Engineer: The target is Restriction endonuclease subunit S, from Bacteria. Here are the two starting sequences.

Target sequence: MEDVFREDYPEISLKKILKERKLYSEKGLEYPHVTLSKDGIYDKGERYNRDFLVKSEDKQYKITKLNDLCYNPANLKFGVICLNEYGSAIFSPIYVTFEINTTVNPKYIKYYTTRNNFINAVRKYEQGTVYERMAVSPEDFLKFNIKLPSLDIQNKIVNNIELIDKKILCETQKLDKLSELKKGLMQDMFV
Starting binder, a 63-residue minibinder: QEEEEEEEILEAAEKFKKTGNFDYFKEFLKDGDYLSLAKVIYALDKLGMADDPEIIDTLADMV

Backbone model:
């Protein structure tokens, strides 16, 4: 079942459940420095680019919080959107971070917005100047609609997806162990 | 003036294409907004380089 999000669920604009966070902090104060990818939010590494050591120490970075929905406006069409499961942090001021309304399961939004169907709708969006079409602004993102059932149904959907993910992980680990056994047997045969 | 800036960004993009050095874009990304990034991406698109999400992620991280 590729699409657990039924077409007959109520439809709502994202602007009714998301609020953009526009707060900033300097590097090296309260918050760890992170990066955004389609796979999540991760520590930027210690000195993954030495050129950052020469930047002004008063540079302002955008604050993101646990369970914010985050995306790269220029890479949204390639699926660079994720839920902040890291915690309070700072990242590039180019990234967008949304507080999700507390009556909505944040993982439901995570799974909904990473679907191919949703990303394809974003790819078809063509508004504004030539530069504005290179990226999806937070104002334009908020105009998109999602299917938002009751919180109880949201929770059931999330639980089902996560049970499947857990099973996939378990089978992957079994496969990895068998692969290591095969490697060991082959090495023993040729010693 | 906007046309002049666009030419400067395109020149930086051509140097990036030859060298792989992202530093050519630093001046154009210093304002820290997505419009600045969009102008760089538009220049890269003219050179056929805007389909690489790793390049775009790196540019966003530079800001």
């Amino acid at each position: 079942m590729e699409d657990v999000f039924r077409e007959d669920y109520p439809e709502i604009s994202l602007k009714k459940i998301l609020k953009e966070r526009k707060l900033y902090s300097e590097k090296g104060l309260e918050y760890p420095h992170v990066t955004l990818s389609k796979d999540g939010i991760y520590d930027k590494g210690e000195r993954y680019n030495r050129d950052f050591l020469v930047k002004s120490e008063d540079k302002q970075y955008k604050i993101t919080k646990l369970n914010d929905l985050c995306y790269n406006p220029a890479n949204l069409k390639f699926g660079v959107i994720c839920l902040n499961e890291y915690g309070s942090a700072i990242f590039s001021p180019i990234y967008v971070t949304f507080e999700i309304n507390t009556t909505v399961n944040p993982k439901y939004i995570k799974y909904y917005t990473t679907r191919n169907n949703f990303i394809n709708a974003v790819r078809k969006y063509e508004q504004g100047t030539v530069y504005e079409r290179m990226a999806v602004s937070p104002e334009d993102f908020l105009k998109f609609n999602i299917k938002l059932p009751s919180l109880d149904i949201q929770n059931k959907i999330v639980n089902n997806i996560e049970l499947i993910d857990k099973k996939i992980l378990c089978e992957t680990q079994k496969l990895d162990k068998l692969s290591e056994l095969k490697k060991g047997l082959m090495q023993d045969m040729f010693v | 003036q906007e046309e002049e800036e666009e030419e400067e960004i395109l020149e930086a993009a051509e140097k990036f294409k030859k060298t792989g050095n992202f530093d050519y874009f630093k001046e154009f990304l210093k304002d820290g907004d997505y419009l600045s990034l969009a102008k760089v991406i538009y220049a890269l698109d003219k050179l056929g380089m805007a389909d690489d999400p790793e390049i775009i992620d790196t540019l966003a991280d530079m800001v």

Analyst: Every structure and every outcome discussed here is computed by a structure prediction model; nothing has been tested in the laboratory.

Engineer: The first round makes the substitution K18E, in helix 1 of the binder. What happens?

Analyst: K18E is predicted to be tolerated, with binding about level, so the baseline stays as it is. Neither the lysine nor the glutamate has a lasting contact with the target. Reversing a charge probably matters little here because the side chain sits away from the interface.

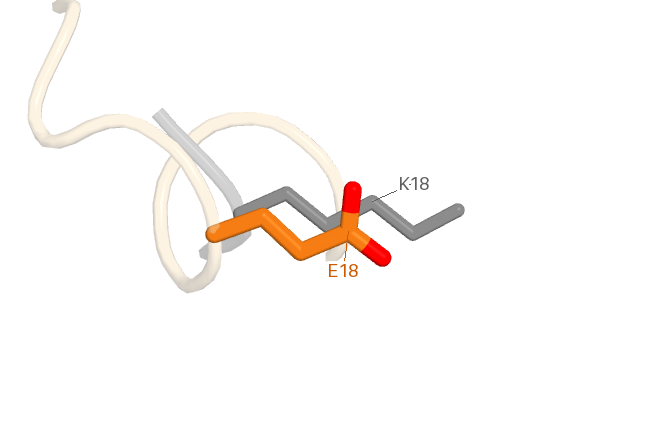
Close-up of K18E, with the old side chain in gray and the new one in orange; target residues are blue in these views, but none is close enough to be drawn here. Dashes in these pictures mark polar contacts in a single prediction; the text counts only contacts that most of the models share.

Engineer: Next is D57N, in helix 4. What does it do to the interface?

Analyst: It is predicted to be advantageous, a plain gain, and N57 joins the baseline. The binder's D57 hydrogen-bonds to target N72 and N75; in the new model, N57 hydrogen-bonds to target Y95 instead. Elsewhere, binder Y34 gains a contact with target A135. The likely reason is that a neutral amide suits this polar, uncharged patch better than a negative charge does.

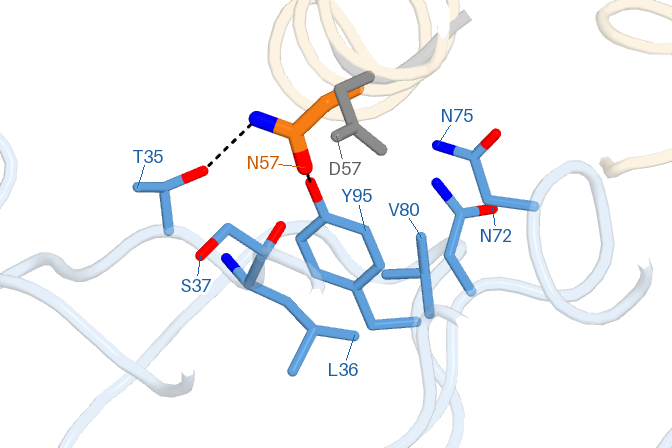
Close-up of D57N with target residues T35, L36, S37, N72, N75, V80 and Y95.

Engineer: On that new baseline, the round tries A50G, in the loop before helix 4. How does it fare?

Analyst: Predicted affinity rises again, by a plain margin, and G50 is carried forward. A50 only grazes target F78, and G50 has no lasting contact at all. The change shows up next door, where binder D51 forms a salt bridge with target K77, while Y34 loses its contact with target I94. Glycine is more flexible than alanine, which may let the loop settle differently, though the contacts don't prove it.

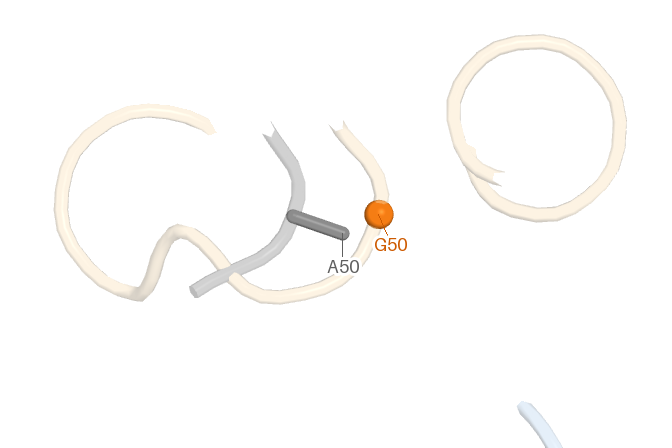
Close-up of A50G; no target residue is close enough to be drawn.

Engineer: Then K39L, in helix 3. Does the model accept a leucine there?

Analyst: No, it is predicted to be badly damaging, and the baseline keeps K39. The lysine lies against target Y131. With leucine, the model no longer settles on a reliable placement for the binder, so no new contact can be read. One inference is that a long, positively charged side chain suits the aromatic ring of Y131 better than a purely greasy one.

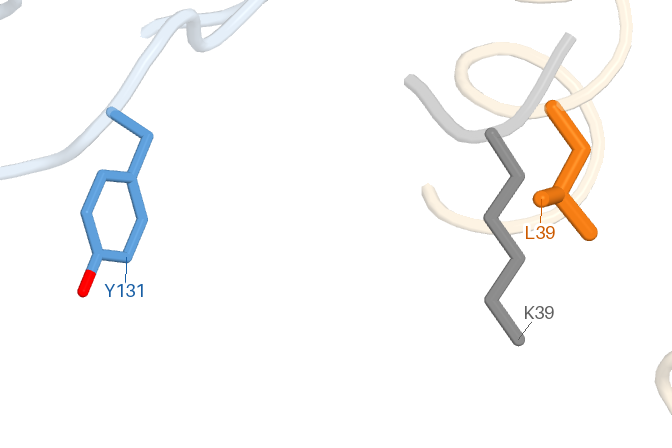
Close-up of K39L with target residue Y131.

Engineer: What about A60Q, near the end of helix 4?

Analyst: A60Q is predicted to diminish binding, a plain loss, so A60 stays. In the baseline, A60 touches target Y95 and its backbone hydrogen-bonds to target S92. Q60 still touches Y95 and adds hydrogen bonds to target N72 and Y95, but the S92 bond goes and the whole pose shifts. Binder D61 gains a salt bridge with target K44, while binder E6 loses a hydrogen bond to target Y131, and D45 its contact with target M134. The larger side chain probably lacks room here, and its new hydrogen bonds don't make up for that.

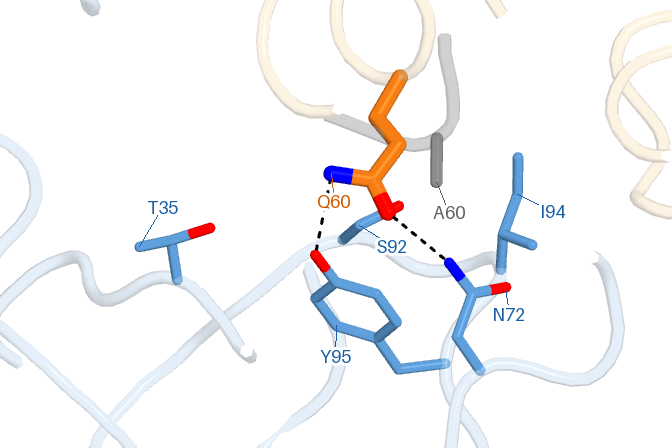
Close-up of A60Q with target residues T35, N72, S92, I94 and Y95.

Engineer: The same position again, with A60H. Is an aromatic ring any different?

Analyst: The modelled interaction gets much weaker, and the baseline is unchanged. The contact with target Y95 and the backbone bond to S92 can't be traced any longer, because the model gives no trustworthy pose. Histidine is also far bulkier than alanine, so crowding is again the simplest inference.

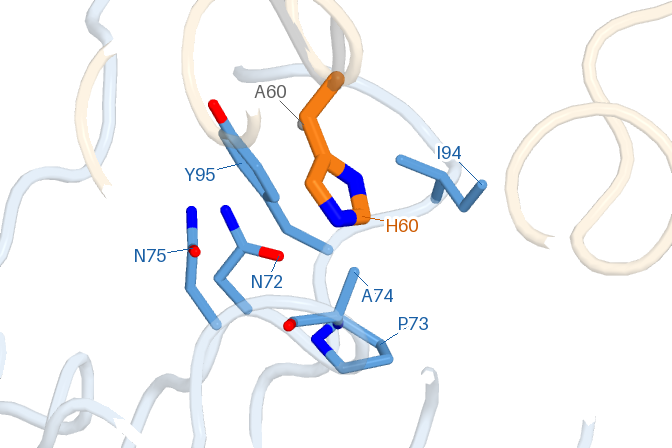
Close-up of A60H with target residues N72, P73, A74, N75, I94 and Y95.

Engineer: And A60L, which is large but purely hydrophobic?

Analyst: That brings another large predicted loss, so alanine remains in the baseline. As with histidine, the binder has no dependable position in the model. Glutamine, histidine and leucine differ in polarity but are all bigger than alanine, which points to size as the likely problem.

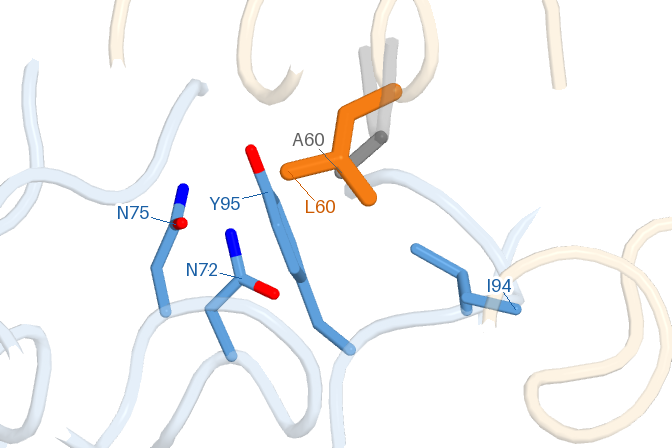
Close-up of A60L with target residues N72, N75, I94 and Y95.

Engineer: Now D51E, in the loop beside G50. Does the longer acid change anything?

Analyst: Hardly; it is predicted to be tolerated, and the baseline keeps D51. The aspartate pairs with target K77 and touches target F78. E51 keeps F78 but not the salt bridge, and binder D45 loses target M134. The K77 pairing probably contributes little, since losing it costs next to nothing in the prediction.

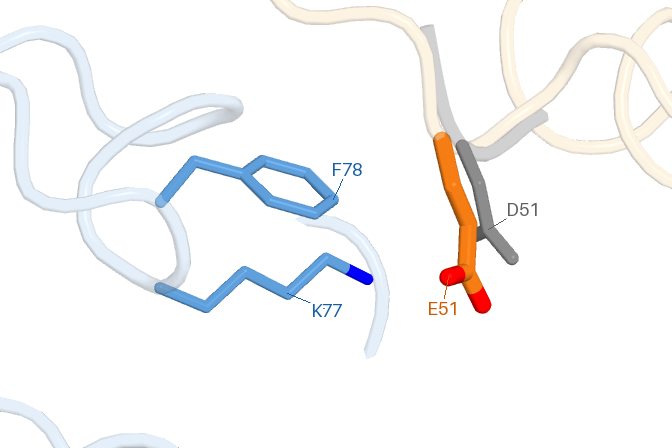
Close-up of D51E with target residues K77 and F78.

Engineer: The next round is A38I, in helix 3. What does the extra bulk do?

Analyst: Predicted binding stays about where it was, and A38 is retained. The alanine touches target Y131; I38 touches Y131 and M134. Binder I56 also gains target F78, but Y34 loses S137, L37 loses A74 and D45 loses M134. The larger hydrophobic side chain seems to fit, with its gains roughly offset by losses nearby.

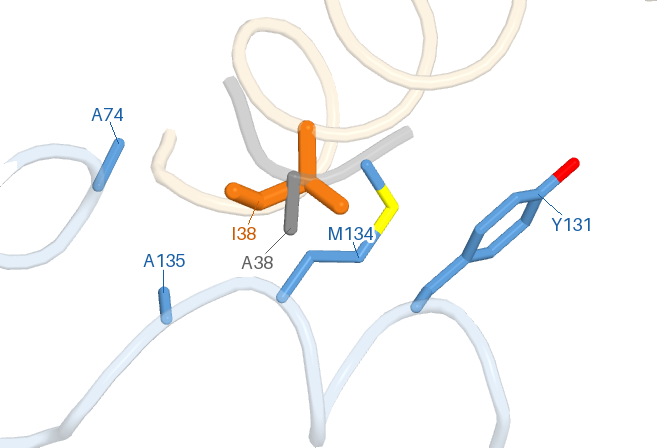
Close-up of A38I with target residues A74, Y131, M134 and A135.

Engineer: G32L puts a leucine in a binder loop that holds a glycine. What is the result?

Analyst: It is predicted to be damaging, a plain loss, and G32 stays. The glycine only brushes target P93 and I94. L32 settles firmly against I94, but binder V63 gives up its own contact with I94, and the salt bridge from D51 to target K77 disappears. A bulky side chain probably disturbs a place where the binder needs to stay slim.

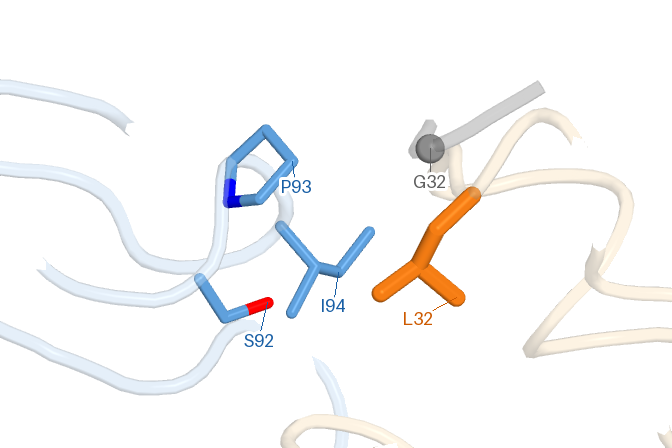
Close-up of G32L with target residues S92, P93 and I94.

Engineer: What if the tyrosine in helix 3 is shortened, with Y42L?

Analyst: No real change is predicted, so the baseline still carries Y42. The tyrosine touches target V130, Y131 and M134; L42 keeps the last two. Around it, Y34 swaps target S137 for I94, I56 gains F78, and D51 loses its salt bridge with K77. Leucine is still a sizeable hydrophobic side chain, which may be what this position needs.

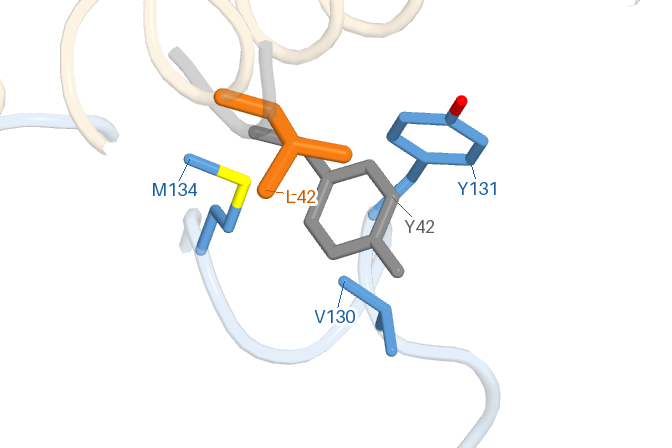
Close-up of Y42L with target residues V130, Y131 and M134.

Engineer: Back to position 57, which now holds asparagine. What does N57L do?

Analyst: Predicted affinity falls sharply, and N57 stays in place. In the current baseline, N57 makes only light contacts with target T35, L36, N72, N75 and Y95. With L57, the model finds no pose it can stand behind. Leucine can't form hydrogen bonds through its side chain, which is a likely handicap beside two asparagines and a tyrosine.

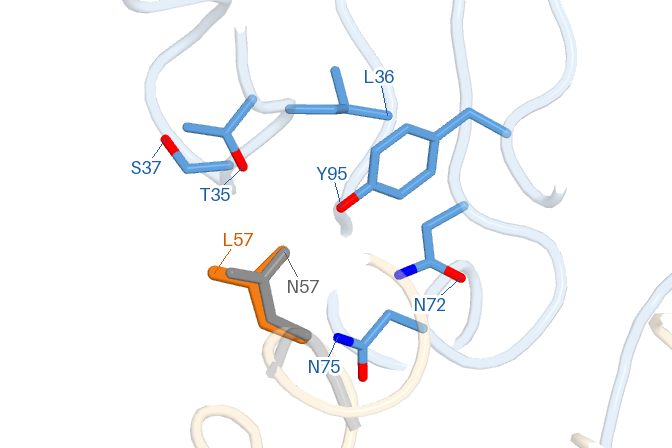
Close-up of N57L, the variant laid onto the earlier design's pose, with target residues T35, L36, S37, N72, N75 and Y95.

Engineer: L35R replaces a hydrophobic residue in helix 3 with a charged one. How does that turn out?

Analyst: It is predicted to boost binding by a large margin, and R35 enters the baseline. The contacts don't explain why: L35 touches target Y131, R35 has no lasting contact, and the D51 salt bridge with target K77 is lost as well. A tentative inference is that arginine is more at ease than leucine where the side chain is not buried against the target.

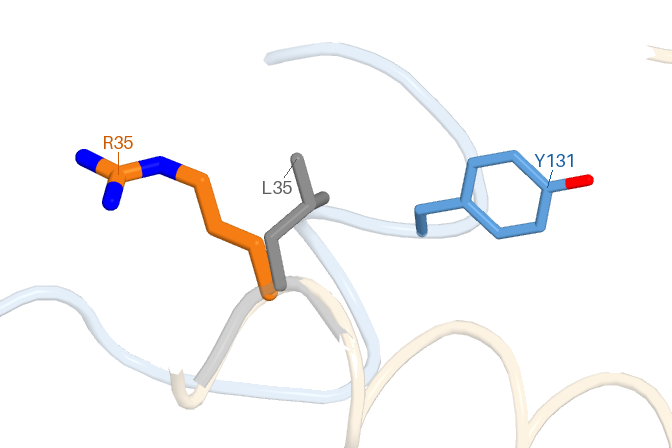
Close-up of L35R with target residue Y131.

Engineer: On the baseline with R35, the round tests Y34P, one position earlier. What follows?

Analyst: A large predicted loss follows, and Y34 is kept. The tyrosine lies against target P73, S137 and P138, whereas P34 reaches only P73. N57 gains a hydrogen bond to target Y95, but the backbone bond from binder D61 to target K44 is gone. Proline has no aromatic ring to cover the surface that tyrosine covers, which is probably part of the cost.

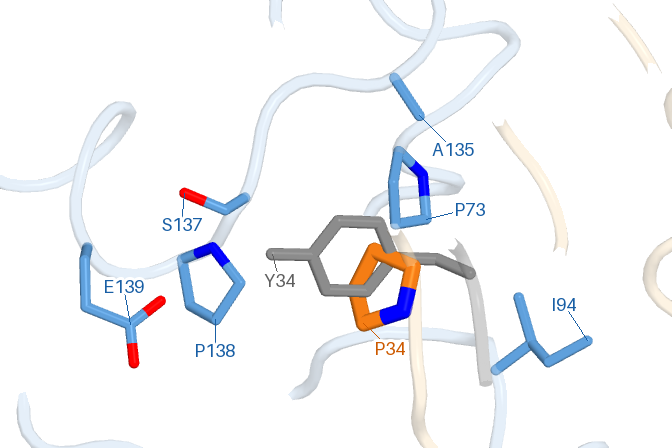
Close-up of Y34P with target residues P73, I94, A135, S137, P138 and E139.

Engineer: G32L comes up again, now alongside R35. Does the new background change the answer?

Analyst: The modelled interaction gets much weaker, a heavier loss than on the earlier baseline, so G32 remains. This time L32 rests against target P93 rather than I94, and N57 gains a hydrogen bond to Y95. Neither contact rescues the design, which again suggests that bulk is unwelcome here.

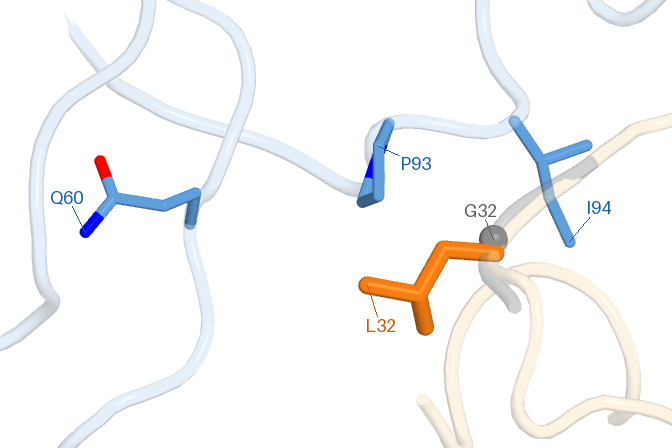
Close-up of G32L on the newer baseline, with target residues Q60, P93 and I94.

Engineer: And I56T, in helix 4?

Analyst: I56T is predicted to be strongly damaging, and the baseline holds on to I56. Isoleucine touches target A74 and N75. T56 still touches A74 and hydrogen-bonds to N75, yet D61 loses its backbone bond to target K44. Threonine is smaller and more polar, so the probable cost is lost hydrophobic contact.

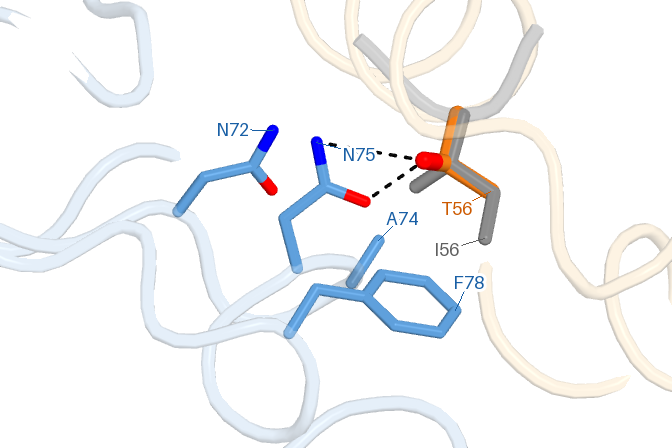
Close-up of I56T with target residues N72, A74, N75 and F78.

Engineer: Which design stands at the end, and what does it carry?

Analyst: The best design is the starting binder with D57N, A50G and L35R. Its predicted gain over the start is large, and the model is confident of the interface.

Final binder: QEEEEEEEILEAAEKFKKTGNFDYFKEFLKDGDYRSLAKVIYALDKLGMGDDPEIINTLADMV

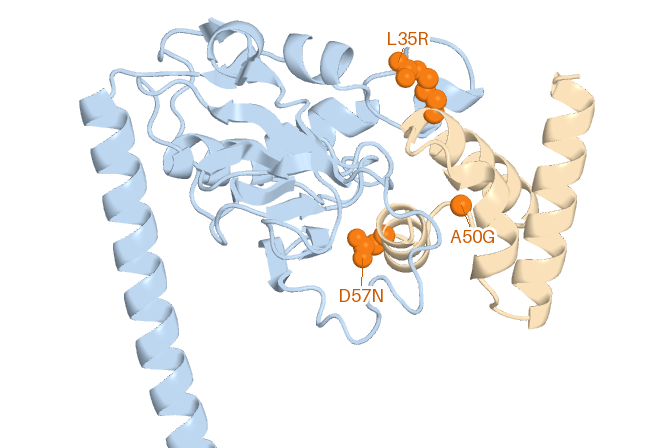
The whole final complex, with the target in pale blue, the binder in pale orange, and the side chains that differ from the start as orange spheres.

Engineer: So what does this target want from a binder?

Analyst: The predictions favor a hydrophobic core with polar or charged residues around it. In helix 3, Y34 should keep its aromatic ring against target P73, S137 and P138; proline is the only replacement tried. Position 42 needs a sizeable hydrophobic side chain for Y131 and M134, and either tyrosine or leucine serves. K39 is better left as lysine beside Y131 than made leucine, and position 35 favors arginine over leucine, for reasons the contacts leave open.

In helix 4, I56 should stay hydrophobic against A74 and N75. Position 57 wants a neutral, polar side chain: asparagine does better than aspartate, and leucine does badly. Position 60 should stay small, as all three larger replacements lose. L37, P53, D61 and V63 also make contacts in the final model, but they are never varied, so their importance is untested.

What to avoid is bulk at G32, which loses on both baselines, and trust in contact counts alone. Several losing variants gain hydrogen bonds, while L35R gains strongly without any new contact.